Mutating a nanobody against a Campylobacterota cytochrome c

The target, a cytochrome c from Campylobacterota (possibly a single domain of it): MIKSLGIIIAATAILSANENPKGVEGLSKETRALLADEMKHIEKGMHHIFSSIVKGEYEEISKTATDIHNSFIFAQSLTETQRAELKANLPQGFIDLDRSFHAAAAKLSEAAEFEDKAAVEENFSTMTGLCVQCHSTYAAQRFHAFSEQ

The starting nanobody: QVQLVESGGGLVQPGGSLRLSCAASGFTLSDYHMGWFRQDPGKEREFVAALSASGGYTAYADSVKGRFTISRDNAKNTLYLQMNNPKPEDTAVYYCARNRGGRSVDRVSAYIYWGQGTQVTVSS

The predicted pose of the binder on its target:
């Protein structure tokens, strides 16, 4: 029975005790704060974009999507230590999802500037799915609903 | 130094055709949304056409749809406006402009750098 294989998942928690933490939990306090600030900015922006879409406010969609695109943590001025820490602790899959998310934000901004309703909705849906994929893959300990699956 | 230089204007007969060029220097043209605007003396600039940085979107003023085509040649860093079947009301100074982003592409306020313009006169 597939559900009983959850015991095997519990065994991986024991293996975690034998290795340095990886993912967000392995970052220094300072670097985690930078990531947390980006996540807060993204959440506020996604709420605003949703509201703007349902009101047909294309300039607000474009402005907010551009702000999200520009919040890309790997595009910010990081110290060499912070950059090395992110590369050492964040799996490549996490980095790829983050890049895809910010690329989708740029596409959303362009679609909104040209008032392409269908592409606005499509790119917003893509951004939402990337949030879920990243959180369920790399942050299930923080977002407990995903760890029960 | 961002520069935009329009050329190709002149006198054209109704039903003819004319191609305007906008040579860009100081930046890569495909990194920015670009637009064409036109202006009669004493009036505000009027949107004509826009091309997205990606090349995936175009927009046209209703008055020129089906007659005008915006395009670019990235190797020449040049933007074009193909004007087919021009009408006397298309007579104006035509400007190309570089978009600043974050606003609808048909707004004059969405553009920060402008060329000097090229006169198009459609005989009546």
């Amino acid at each position: 029975m597939i559900k009983s294989l959850g015991i095997i998942i519990a065994a991986t928690a024991i293996l975690s005790a034998n290795e340095n933490p990886k993912g967000v939990e392995g970052l220094s306090k300072e670097t985690r704060a930078l990531l947390a600030d980006e996540m807060k900015h993204i959440e506020k922006g996604m709420h605003h974009i949703f509201s703007s879409i349902v009101k047909g406010e294309y300039e607000e969609i474009s402005k907010t999507a551009t702000d999200i695109h520009n919040s890309f943590i790997f595009a910010q001025s990081l110290t060499e230590t912070q950059r090395a820490e992110l590369k050492a602790n964040l799996p490549q899959g996490f980095i790829d999802l983050d890049r895809s998310f910010h690329a989708a934000a740029a596409k959303l901004s362009e679609a909104a500037e040209f008032e392409d309703k269908a592409a606005v909705e499509e790119n917003f849906s893509t951004m939402t799915g990337l949030c879920v994929q990243c959180h369920s893959t790399y942050a299930a300990q923080r977002f407990h609903a995903f760890s029960e699956q | 130094q961002v520069q935009l230089v329009e050329s190709g204007g002149g006198l054209v007969q109704p039903g003819g055709s004319l191609r305007l060029s906008c040579a860009a220097s100081g930046f890569t043209l495909s990194d920015y949304h670009m637009g064409w605007f036109r202006q009669d003396p004493g009036k505000e600039r009027e949107f004509v056409a826009a091309l997205s940085a990606s090349g995936g979107y175009t927009a046209y003023a209703d008055s020129v749809k089906g007659r005008f085509t915006i395009s670019r040649d990235n190797a020449k860093n040049t933007l074009y406006l193909q004007m087919n079947n021009p009408k006397p009301e298309d007579t104006a100074v035509y400007y190309c402009a570089r978009n600043r982003g974050g606003r609808s592409v048909d707004r004059v306020s969405a553009y920060i750098y402008w060329g000097q313009g090229t006169q198009v006169t459609v005989s009546s």

The site was mostly helical, centred on target residues E110, E113 and F114. Nanobody residues H33, A50, S52, Y57, A59 and V105 surrounded the F114 ring. S52 and S54 in CDR2 hydrogen-bonded to target E110, while H33 in CDR1 and the CDR3 backbone did the same to E113. At the edges, nanobody Y57 reached target D116, and R107 formed a salt bridge with target E59.

Numbering is sequential along each chain, with no antibody scheme applied. The structures were predicted, and changes in binding were judged from those models rather than by experiment. Each round was compared with the parent, the best design up to that point.

The first round, G102L in CDR3, was predicted to bind worse. The glycine backbone had hydrogen-bonded to target E113, and the mutant could not be placed confidently on the target. A branched, nonpolar side chain may sit poorly against this polar surface.

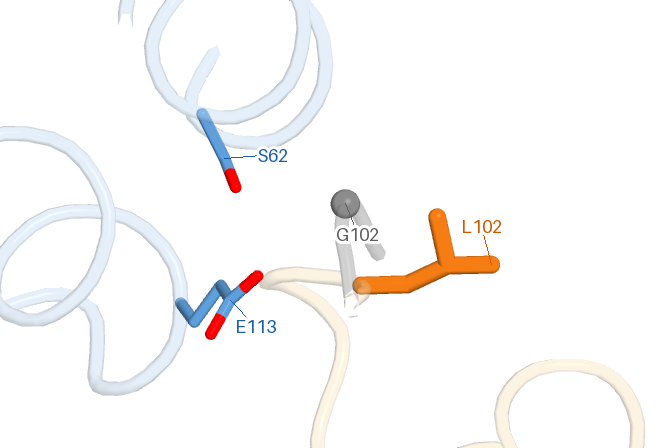
G102L laid onto the parent's pose near target S62 and E113, with the old side chain in gray, the new one in orange and target residues in blue. The close-ups each come from a single predicted structure, whose polar contacts are dashed; the description keeps to bonds found in a majority of the models.

With D106F, also in CDR3, predicted affinity was higher. The aspartate had made no consistent contact, whereas the phenylalanine lay against target E115. Nanobody S104 also gained a hydrogen bond to E115, although S52 lost its bond to E110. Removing a negative charge near an acidic surface and adding a ring to pack there could both have helped. This became the parent.

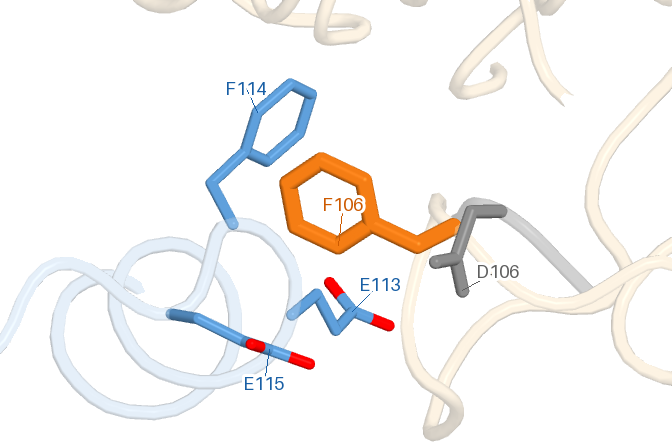
D106F beside target E113, F114 and E115.

G102R with V105M scored below the parent. No reliable pose remained to show what became of either residue's backbone hydrogen bond to target E113, or of the valine's packing against E113 and F114. Position 102 had already fared badly with leucine, but either mutation could have been responsible.

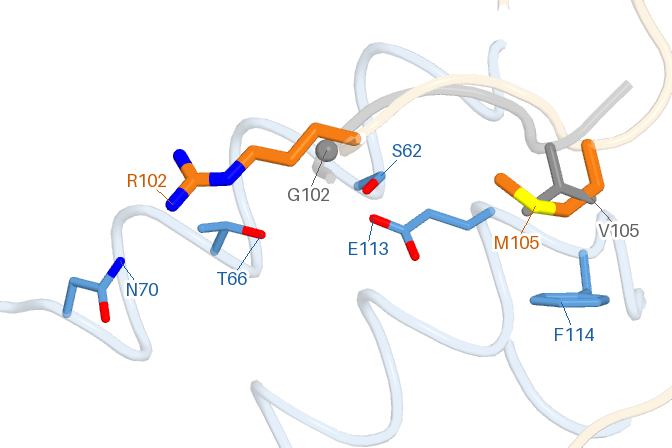
G102R and V105M with target S62, T66, N70, E113 and F114.

T58Y in CDR2 left predicted affinity about the same. Threonine only grazed target F114, and so did tyrosine, so the larger ring apparently found nothing more to bury.

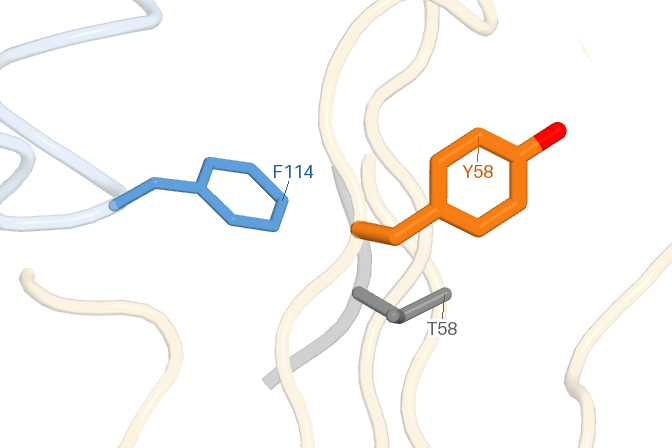
T58Y near target F114.

The next round paired S54E with S104N and was expected to reduce affinity. The serines had hydrogen-bonded to target E110 and E115, respectively, and the mutant's placement was uncertain. A glutamate beside E110 would invite repulsion, and asparagine might not reproduce the serine's bond to E115, but the two effects could not be separated.

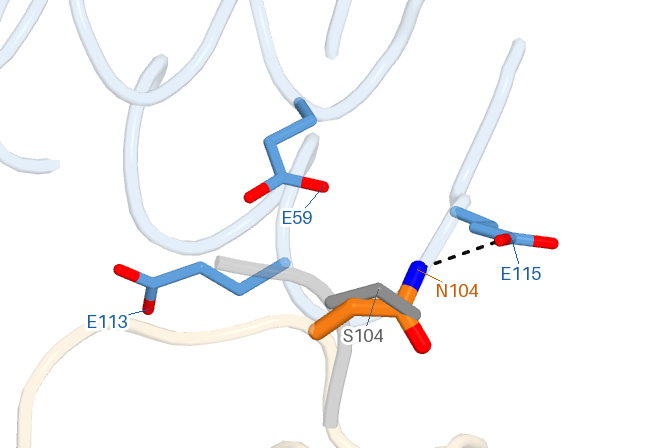
S104N with target E59, E113 and E115.

A59S with F106V was predicted to bind worse. In the parent, nanobody A59 rested on target F114 and F106 on E115, while the mutant gave no trustworthy pose. Serine brought a hydroxyl to a nonpolar contact and valine offered less reach than the ring, so either could have weakened the packing.

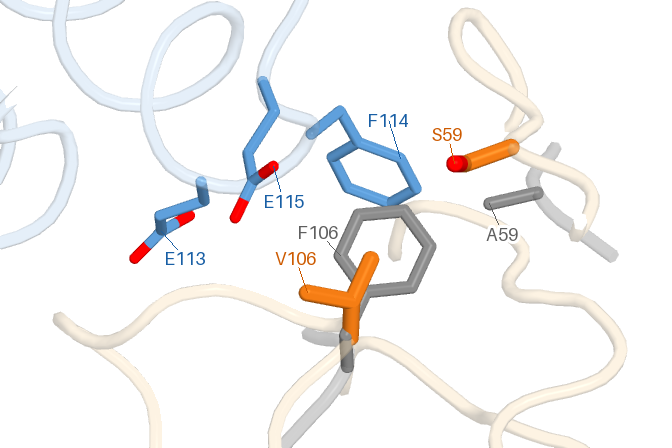
A59S and F106V with target E113, F114 and E115.

S54W scored level with the parent. The serine's hydrogen bond to target E110 disappeared, and tryptophan made no lasting contact in its place. That bond therefore seemed dispensable, and the position appeared to have room for bulk.

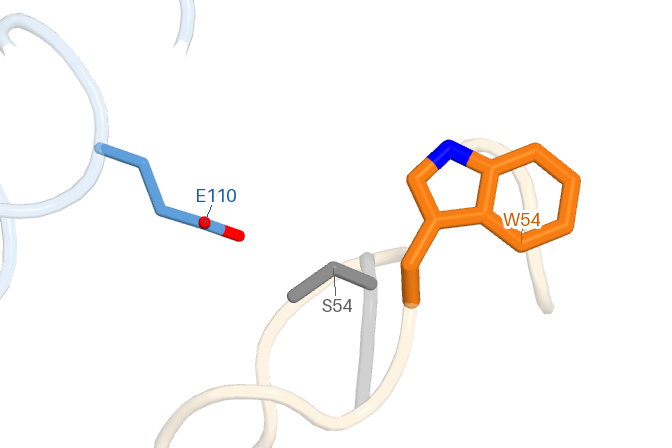
S54W beside target E110.

R103F in CDR3 made little difference to predicted affinity. The arginine had hydrogen-bonded through its backbone to target E113, while the phenylalanine packed against target E59 instead. One contact may simply have offset the other.

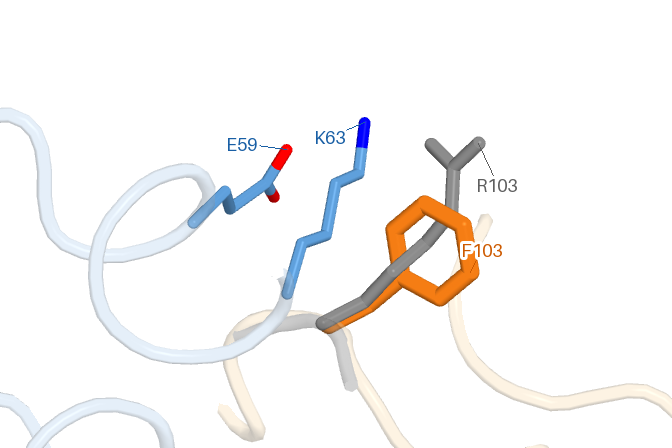
R103F with target E59 and K63.

Predicted affinity was lower for R103K with S104R. The parent had a backbone hydrogen bond from R103 to target E113 and a bond from S104 to E115, but the mutant settled into no dependable pose. Since position 103 had accepted phenylalanine, replacing the small serine was the likelier cause, though unproven. An acidic site did not guarantee a benefit from added positive charge.

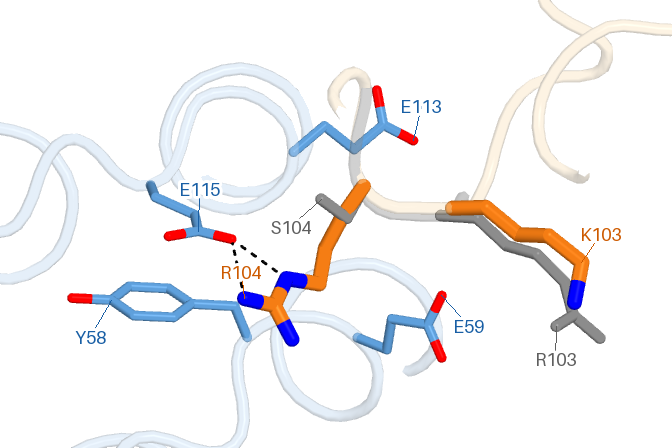
R103K and S104R with target Y58, E59, E113 and E115.

Y57F in CDR2 was predicted to bind far better. The tyrosine had packed against target E110, A111, F114 and D116. Phenylalanine kept all of these and added K107 and A119. The tyrosine's initial hydrogen bond to D116 was already absent in this parent, so dropping the hydroxyl plausibly spared the cost of burying it and let the ring settle more closely. Nanobody S52 regained its bond to E110, while R107 lost its salt bridge to target E59. The new parent carried D106F and Y57F.

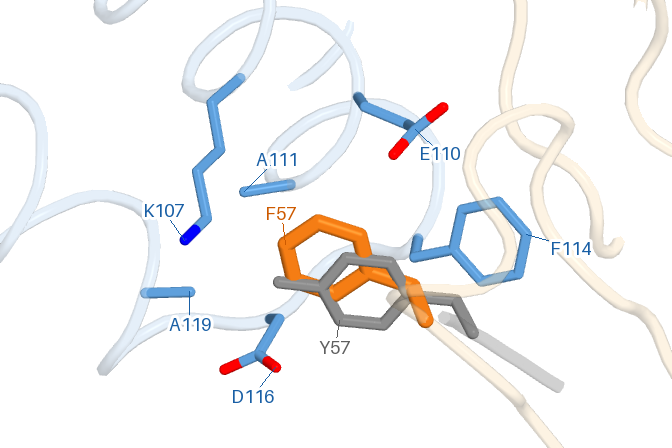
Y57F among target K107, E110, A111, F114, D116 and A119.

With G102N, predicted affinity was essentially unchanged. Asparagine kept the backbone hydrogen bond to target E113, bonded to S62 and T66, and packed against T66. The position could thus accept a modest polar side chain, but the contacts did not explain why nothing was gained, and the glycine stayed.

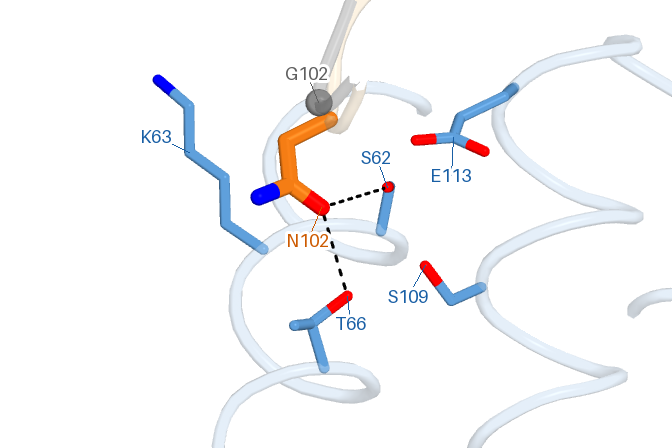
G102N with target S62, K63, T66, S109 and E113.

H33T together with G102N scored above the parent. Threonine preserved the histidine's hydrogen bond to target E113 and its contact with F114, giving up the packing on E110. N102 kept its backbone bond to E113, hydrogen-bonded to target S62, T66 and S109, and leaned on S62 and K63. Nanobody A53 gained a backbone bond to E110, and R103 lay against target E59, close to the like charge of K63. Because G102N alone had been neutral, the gain came from H33T or from the pairing. Perhaps the smaller threonine allowed the neighbouring loops to seat better. Both mutations were carried forward.

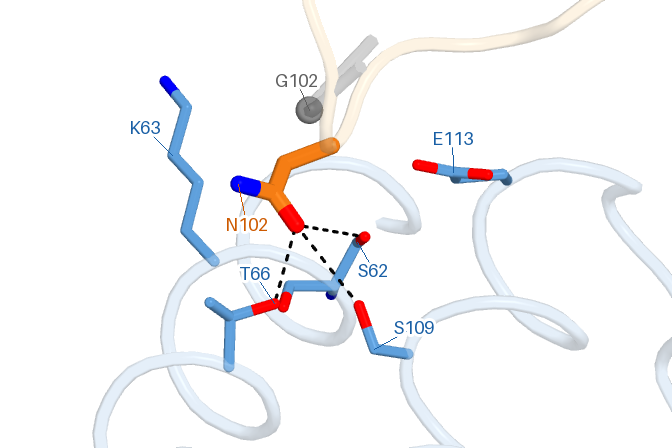
G102N in the double mutant, with target S62, K63, T66, S109 and E113.

R103K on its own was predicted to bind about as well as this parent. Lysine kept the packing on target E59, added a salt bridge to it and no longer sat close to K63. The tidier electrostatics may have counted for little at an edge open to solvent. The neutral result also strengthened the suspicion of S104R in the earlier pair, although the parent had since changed.

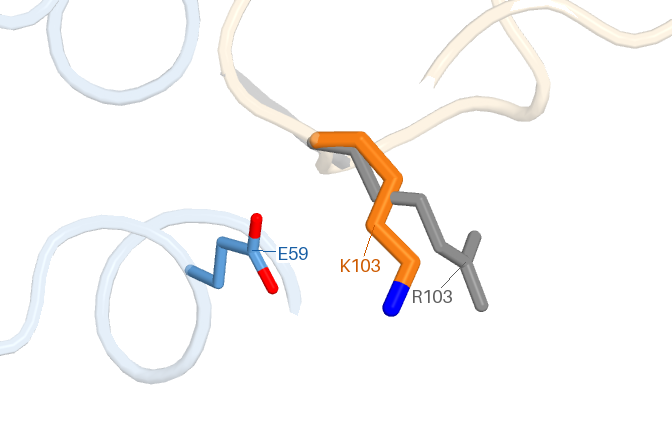
R103K beside target E59.

A50L in CDR2 was expected to reduce affinity sharply. Leucine touched target F114 just as alanine had, but the surrounding contacts shifted. Nanobody T33 lost its hydrogen bond to E113, and N102 lost both its bond and its packing with S62. A new backbone bond from S104 to E113 and contact between F106 and F114 did not compensate. The leucine probably overfilled the space around F114 and displaced the nanobody.

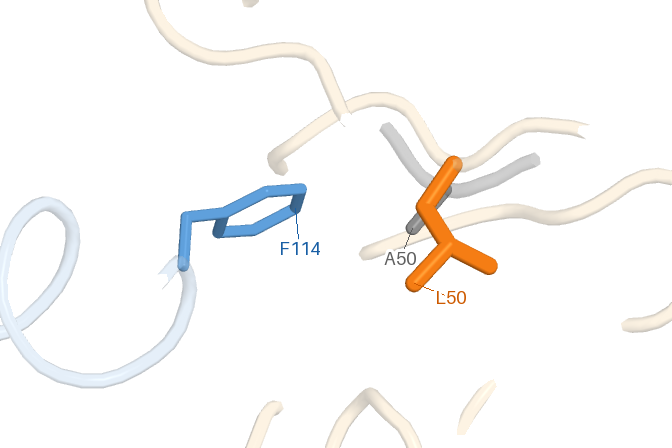
A50L against target F114.

G56E with R103L had no clear effect on predicted affinity. Glycine had no persistent contact, whereas the glutamate packed against target K107 and formed a salt bridge with it. Leucine kept the contact with target E59 and removed the positive charge near K63. Both changes looked favourable, yet the contacts did not account for the flat result, and the parent was retained.

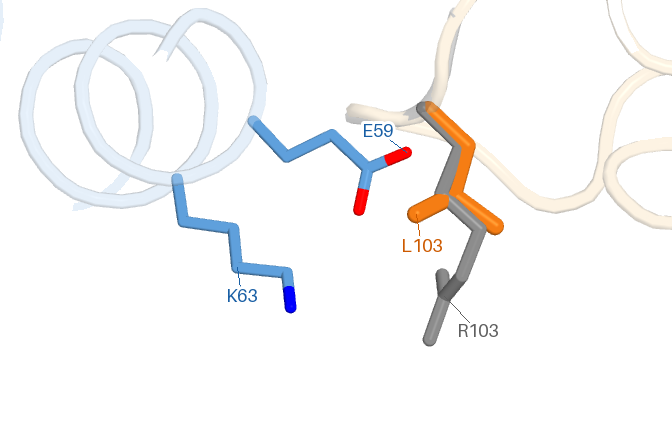
R103L with target E59 and K63.

The best design carried H33T, Y57F, G102N and D106F. It had a confidently modelled interface, with the R107 salt bridge to target E59 present again, and was predicted to bind far better than the start.

Its sequence: QVQLVESGGGLVQPGGSLRLSCAASGFTLSDYTMGWFRQDPGKEREFVAALSASGGFTAYADSVKGRFTISRDNAKNTLYLQMNNPKPEDTAVYYCARNRGNRSVFRVSAYIYWGQGTQVTVSS

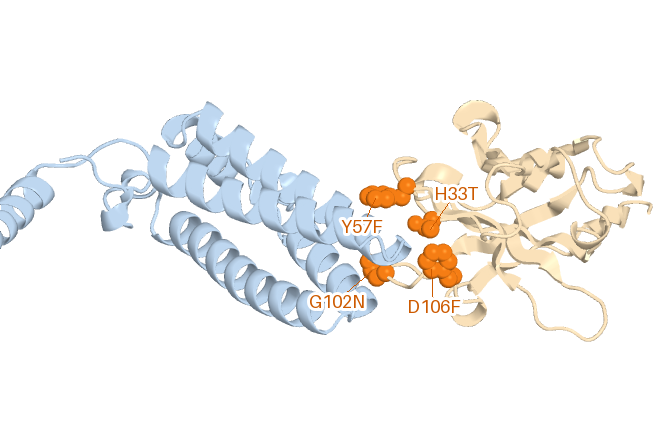
The final complex, with the target in pale blue, the nanobody in pale orange and the side chains that differ from the start as orange spheres.

Overall, the predictions favoured a close fit around target F114, with nanobody F57 providing an aromatic ring without a hydroxyl, A50 staying small, and A59 and V105 completing the packing. Around that core, they favoured neutral hydrogen-bonding groups for the target's glutamates: S52 and the CDR2 backbone for E110, T33 and the CDR3 backbone for E113, and S104 for E115. Position 106 did better with phenylalanine than aspartate, and N102, paired with T33, suited the polar patch of target S62, T66 and S109. Positions 54, 56, 58 and 103 tolerated some change without benefit, even when a salt bridge formed. The models argued against bulk at 50 and leucine at 102 and, less firmly because they came in pairs, against arginine at 102 or replacing S104.